# Designing a minibinder against a Shewanella acyl-CoA thioester hydrolase

The target was an acyl-CoA thioester hydrolase from Shewanella, a type of enzyme that cleaves acyl-CoA into a free acid and coenzyme A.

Target sequence: MADFTERYPDACSIKVTWGDMDALQHVNNVAYFRYFEDARIEFFNREFPLTEMYRQGLGPVISENHASYRRPVVYPDTLLVGISCSEIGDDRFTLHYEVFSTQQQCVTTTGSSVAVMFDFKQGKKTPLPTDLRAILQRL

Starting binder, 92 residues: SGEEEELERQKARVLGLVAAFTEEKLSARDALRKLYEQARNSPLLARKFPDQVANADASVAEKNEKVLITRLRDFAYQVTEHLEDVIEEIRQ

A model of the two together, with the target as the first chain:
Amino acid sequence: MADFTERYPDACSIKVTWGDMDALQHVNNVAYFRYFEDARIEFFNREFPLTEMYRQGLGPVISENHASYRRPVVYPDTLLVGISCSEIGDDRFTLHYEVFSTQQQCVTTTGSSVAVMFDFKQGKKTPLPTDLRAILQRL
Amino acid sequence: SGEEEELERQKARVLGLVAAFTEEKLSARDALRKLYEQARNSPLLARKFPDQVANADASVAEKNEKVLITRLRDFAYQVTEHLEDVIEEIRQ
Repeated sequence: MADFTERYPDACSIKVTWGDMDALQHVNNVAYFRYFEDARIEFFNREFPLTEMYRQGLGPVISENHASYRRPVVYPDTLLVGISCSEIGDDRFTLHYEVFSTQQQCVTTTGSSVAVMFDFKQGKKTPLPTDLRAILQRL
Repeated sequence: SGEEEELERQKARVLGLVAAFTEEKLSARDALRKLYEQARNSPLLARKFPDQVANADASVAEKNEKVLITRLRDFAYQVTEHLEDVIEEIRQ
């Protein structure tokens, strides 16, 4: 736990709910994508609020999601989701997730999301704003 | 072609839902609901996005408006890109 929190001091804390369980009594694979979603929304709210961009019909959108499930997670648990960023291109970037189970004391799940900067008024991709690129490069 | 024109019309409808939300003519929830209905009623989109269509009611029921907005924009982008991919295949 100390090593994970040193790598991800701002990790998103998520409490597993009974409703997240599937018929096999493990967290449903689809639920992890909701955990990733929560983590990246928390990240943007803290580091780069997207409200004004969204008002202008601009902003990052998720084109791809991936998850790799090493160990199942079981209710009750509290998960820490760490975010990092790589592959910062002209109009896109990749977010990477690590899911640490406090019950199991290990990373149980990893994942990624490809984000693309999109302009809904023009219906096309646009370059990352300079401020956003700078924030992503520090992550 | 008539097929290409229909796909362009579908793409314009998706972008129009996001515009209606941006112009405050639709809530994020209503725009997202209409987007899921469009996907469900299109065989092309329903085959490409079966999980999104199957989970539409749960997705729309989300209480956090920021999450609803994110889902609307993400799915609208994904639908738009798939329609564009198919249009480009027809043109080739």

The site on the target combined helices, strands and loops. The helices presented Glu37, Arg40, Ile41, Asn45, Tyr54 and Arg55. The strands contributed Val61, Ile62, Ser63, Val116, Phe118 and Lys125, and the loops Gly57 and Phe120. The binder met this surface mainly with helix 5, with some contact from helix 1.

All structures and outcomes here were computed by a prediction model, not measured, and real binding may differ. Each variant was compared with the parent sequence, the best design up to that point.

1. L15Q, in binder helix 1, was predicted to leave binding essentially unchanged. Leu15 had rested against the target's Gly123, whereas the glutamine only grazed the target's Phe120. Giving up this hydrophobic contact cost nothing evident, which suggests that it contributed little. The starting design remained the parent sequence.

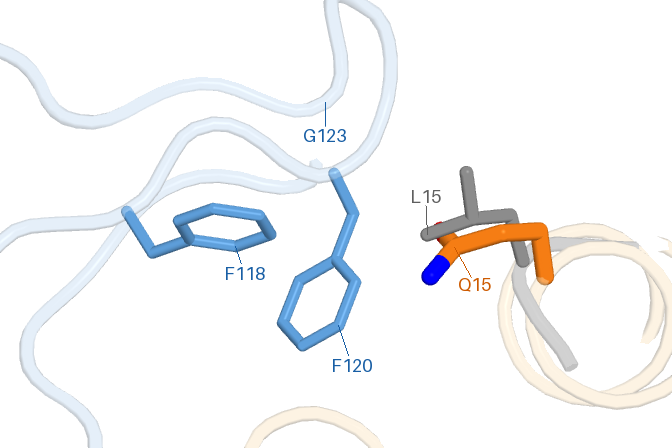
L15Q near Phe118, Phe120 and Gly123, with the old side chain in gray, the new one in orange and target residues in blue. Only one of the repeated predictions is pictured each time, with dashes for its possible hydrogen bonds; the text goes by what most predictions agree on, which may be fewer bonds.

2. Y77I, in helix 5, was computed to be strongly unfavorable and was discarded. The binder's Tyr77 had lain across the target's Val61, Ser63, Val116, Phe118 and Lys125. With isoleucine, the model could not place the binder reliably. Isoleucine is hydrophobic but short and branched, so the patch probably needed the reach and flat face of the ring.

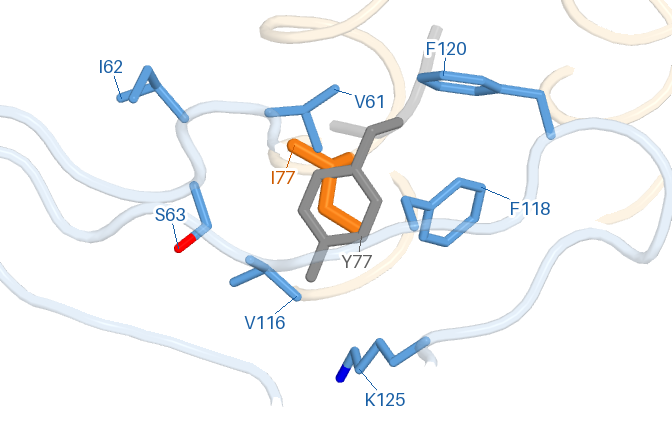
Y77I with target residues Val61, Ser63, Val116 and Phe118.

3. E81Y, further along helix 5, was predicted to weaken binding and was not kept. Glu81 had formed a salt bridge with the target's Lys125, which the uncharged tyrosine merely brushed. The binder's Asp74 also lost its salt bridge to the target's Arg40, while binder Leu15 gained contact with target Phe120. The loss of charge pairing is a plausible cause.

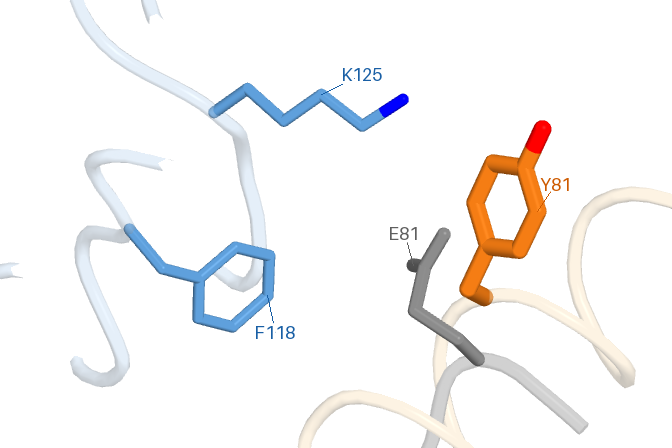
E81Y beside the target's Phe118 and Lys125.

4. For T22A, in helix 1, the model predicted no appreciable change in binding. Thr22 had only skimmed the target's Tyr54, Arg55 and Gly57, and the smaller alanine settled against Arg55. The binder's Leu15 and Lys66 also gained contact with the target's Phe120 and Ile41, respectively. These additions brought no clear benefit, and threonine stayed.

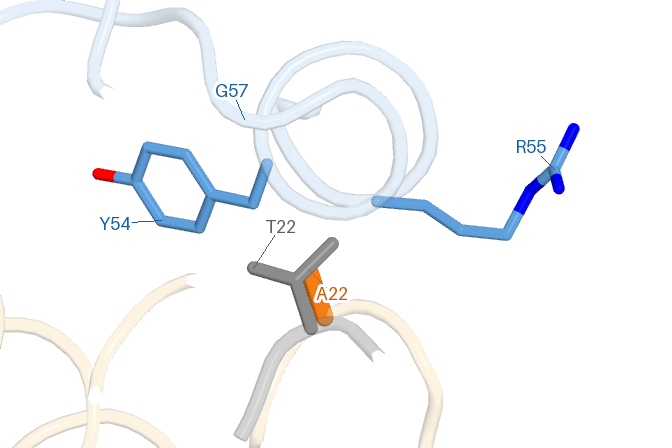
T22A with the target's Tyr54, Arg55 and Gly57.

5. D74P, within helix 5, was predicted to weaken binding severely and was rejected. Asp74 had paired with the target's Arg40, lain against its Val61 and Ile62, and hydrogen-bonded to the Ile62 backbone. The proline variant gave no trustworthy bound structure. Proline has no carboxylate for these polar interactions and also tends to disrupt helices, so either effect could have been responsible.

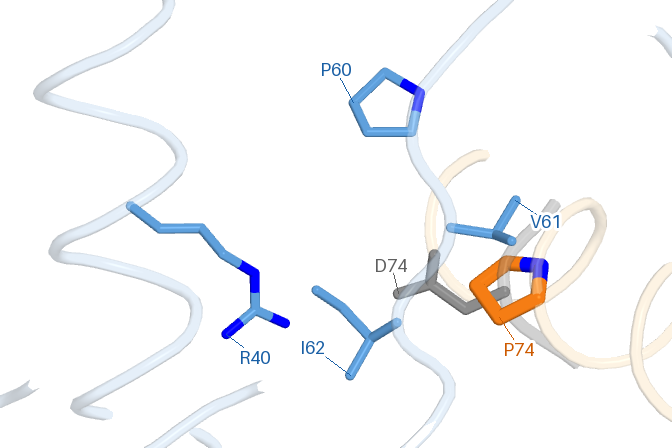
D74P with target residues Arg40, Pro60, Val61 and Ile62.

6. The helix 1 mutation V18N was computed to be highly unfavorable, so valine was retained. Both side chains contacted the target's Phe120, and the binder's Arg73 even gained a hydrogen bond to the backbone of the target's Tyr54. The contacts alone do not explain the loss. One possibility is that a polar amide was costly to shield from water against an aromatic ring.

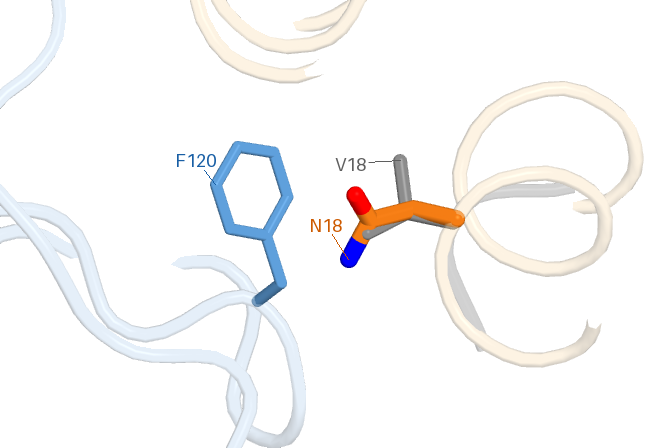
V18N next to the target's Phe120.

7. T22S was computed to be neutral and was not adopted. Like threonine, serine at this helix 1 position stayed at the fringe of the target's Tyr54, Arg55 and Gly57. Elsewhere, binder Glu24 formed a salt bridge with target Arg55, and binder Leu15 met target Phe120. Together with T22A, this suggested that neither the methyl nor the hydroxyl of threonine mattered much.

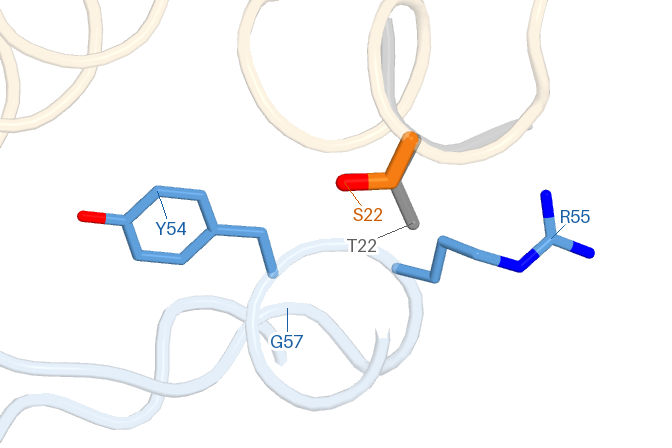
T22S with Tyr54, Arg55 and Gly57 of the target.

8. Predicted binding stayed about level with V67M, in helix 5. Valine had contacted the target's Ile41, and the longer methionine also reached its Arg34 and Asp38. Meanwhile, the salt bridge from binder Asp74 to target Arg40 disappeared. The wider contact may have been offset by that loss, or been worth little against charged residues. The parent sequence was unchanged.

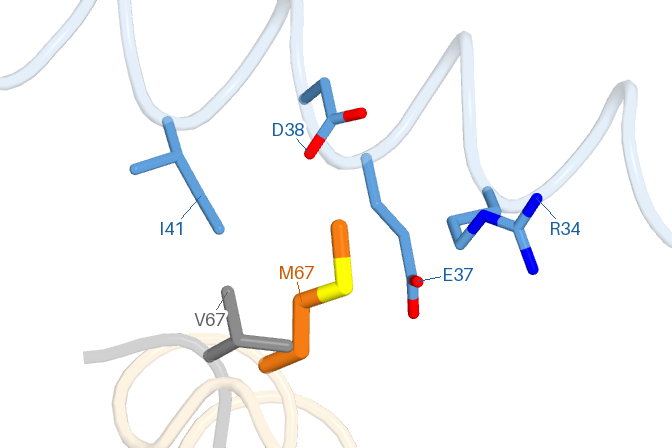
V67M among the target's Arg34, Glu37, Asp38 and Ile41.

9. Q78L, also in helix 5, was computed to be neither favorable nor unfavorable and was set aside. Gln78 had hydrogen-bonded to the backbone of the target's Ile62. The leucine side chain cannot do this, and it leaned on the target's Ser63 instead. The hydrogen bond therefore seemed dispensable, at least when another contact replaced it.

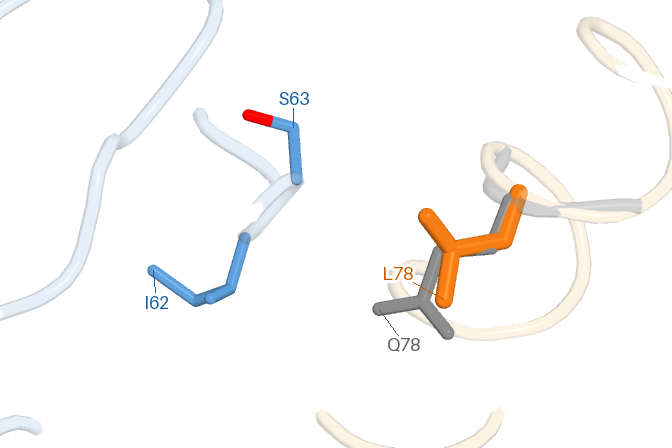
Q78L beside the target's Ile62 and Ser63.

10. R73K, in helix 5, had little predicted effect on binding and was not carried forward. Arg73 had lain against the target's Tyr54 and Phe120 and hydrogen-bonded to its Leu58 backbone. Lysine kept both aromatic contacts but bonded to the Tyr54 backbone, and binder Tyr77 gained contact with Phe120. Both residues have a long hydrocarbon stem and a positive tip, which may explain their equivalence.

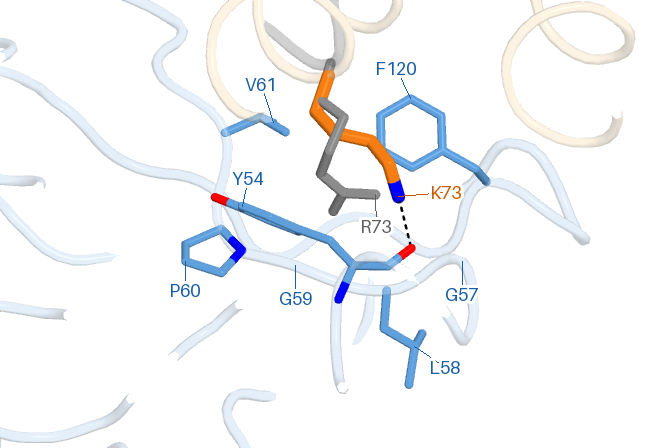
R73K with target residues Tyr54, Leu58 and Phe120.

11. Q78H was predicted to bind about as well as the parent sequence, which stayed in place. In helix 5, histidine preserved glutamine's hydrogen bond to the target's Ile62 backbone and added contact with its Ser63. The binder's Leu15 and Thr22 gained contact with the target's Phe120 and Arg55, respectively. However, binder Asp74 lost target Arg40, binder Ala76 lost target Phe120, and binder Tyr77 lost target Val116. Gains and losses may have canceled.

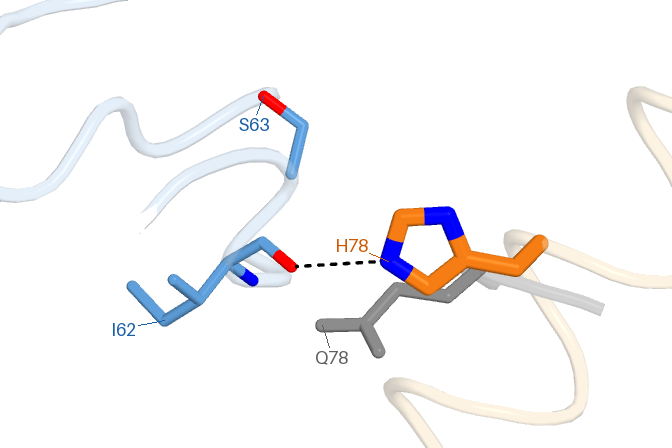
Q78H with Ile62 and Ser63 of the target.

12. Y77R was predicted to weaken binding drastically and was dropped. No dependable complex emerged once arginine replaced the helix 5 tyrosine that had covered the target's Val61, Val116 and Phe118. Arginine has ample reach, but it would bring a positive charge onto a largely nonpolar patch beside the target's Lys125. As with isoleucine, the missing aromatic ring was a likely cause.

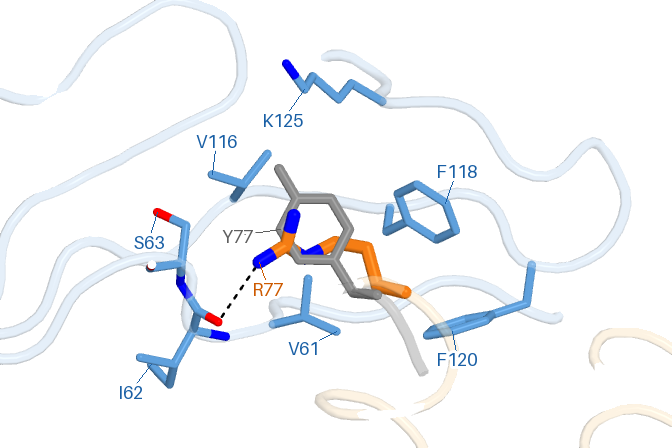
Y77R with the target's Val61, Val116, Phe118 and Lys125.

13. The computed effect of I69V, in helix 5, was negligible, and isoleucine stayed. Valine is shorter by one carbon, yet it maintained the contact with the target's Tyr54. Either branched hydrophobic side chain appeared adequate against this ring.

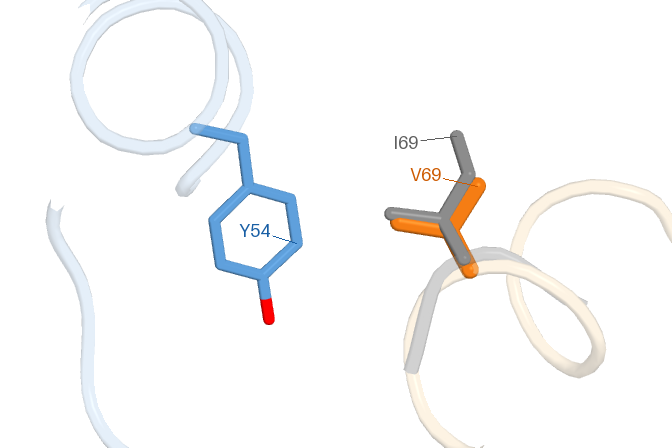
I69V against the target's Tyr54.

14. K66E, in helix 5, was predicted to strengthen binding. Lys66 had made only glancing contact with the target's Asn45. Glutamate formed a hydrogen bond with that residue and also lay against the target's Ile41. A carboxylate is a good acceptor for an asparagine's amide hydrogens, so turning a loose contact into a defined one may explain the gain. This variant became the parent sequence.

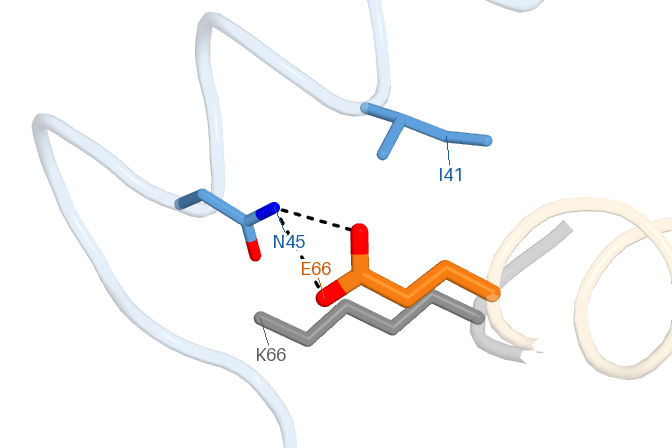
K66E beside the target's Ile41 and Asn45.

15. On the new parent sequence, Y77E was computed to be very unfavorable and was not retained. The tyrosine's contacts from helix 5 to the target's strands gave way to an uncertain binding arrangement. Glutamate might in principle pair with the target's Lys125, but it is poorly suited to covering Val61, Val116 and Phe118. Branched, positive and negative replacements had all fared badly, pointing to a need for the ring.

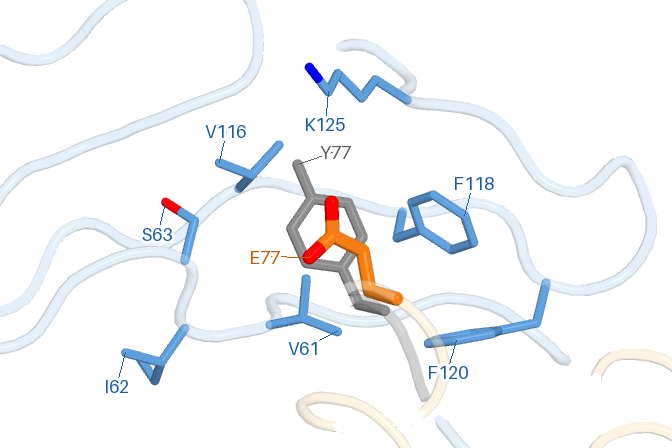
Y77E with target residues Val61, Val116, Phe118 and Lys125.

16. R73M, in helix 5, was computed to be favorable and joined K66E in the parent sequence. Arginine had contacted the target's Tyr54 and Phe120 and hydrogen-bonded to the backbone of its Leu58 and Gly59. Methionine gave up those bonds, kept both aromatic contacts and added the target's Gly57. An uncharged, flexible chain probably suited these rings better than arginine or lysine did. The rest of the interface shifted too, which may have contributed. The target's Arg55 gained a contact with binder Phe21 and a salt bridge with binder Glu65. Binder Leu15 left target Gly123, binder Glu66 left target Ile41, and binder Asp74 came close to the target's similarly charged Glu37.

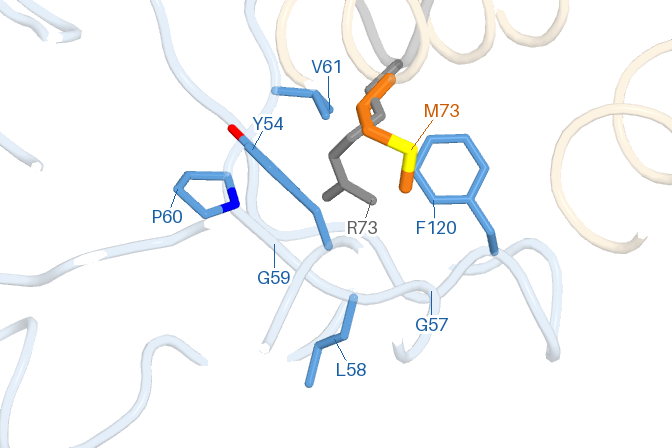
R73M with the target's Tyr54, Gly57, Leu58, Gly59 and Phe120.

17. N55Q, in binder helix 4, was predicted to make no real difference to binding and was left out. The binder's Asn55 had scarcely reached the target's Val30, and the longer glutamine made fuller contact with it. This peripheral contact apparently added little.

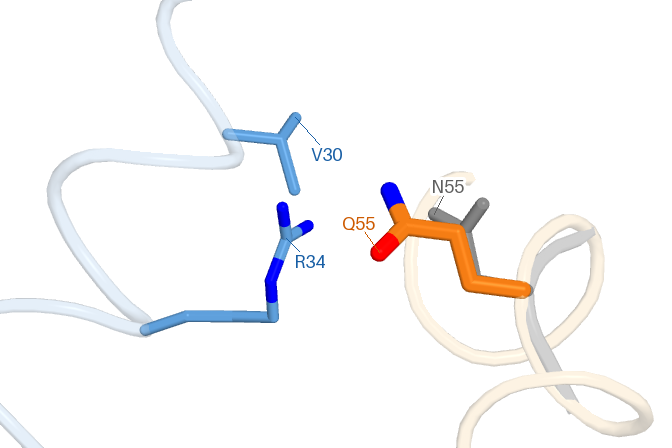
N55Q near the target's Val30 and Arg34.

The best design overall was K66E+R73M. It was predicted to bind far more strongly than the starting design, and its interface was modelled with confidence.

Final sequence: SGEEEELERQKARVLGLVAAFTEEKLSARDALRKLYEQARNSPLLARKFPDQVANADASVAEKNEEVLITRLMDFAYQVTEHLEDVIEEIRQ

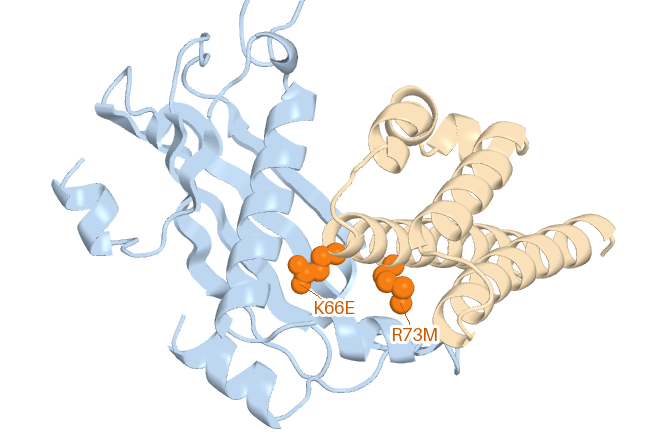
The whole final complex, with the target in pale blue, the binder in pale orange and the side chains that differ from the start as orange spheres.

Taken together, the predictions favored a binder anchored through helix 5. They called for tyrosine at binder position 77, over the target's Val61, Val116 and Phe118, and aspartate at 74, facing the target's Arg40 and Ile62 backbone, although only proline was tried in its place. Near the target's Phe120 they favored nonpolar side chains: valine at binder position 18, and methionine at 73, which also reached target Tyr54. Glutamate was preferred to lysine at 66, opposite the target's Asn45. It was also preferred to tyrosine at 81, although its salt bridge to target Lys125 was not among the final contacts.

Binder positions 15, 22, 55, 67, 69 and 78 tolerated the substitutions tried, and extra contacts there brought no predicted gain. The changes the predictions argued against most strongly were a branched or charged residue in place of the ring at 77, proline at 74, and a polar amide at 18.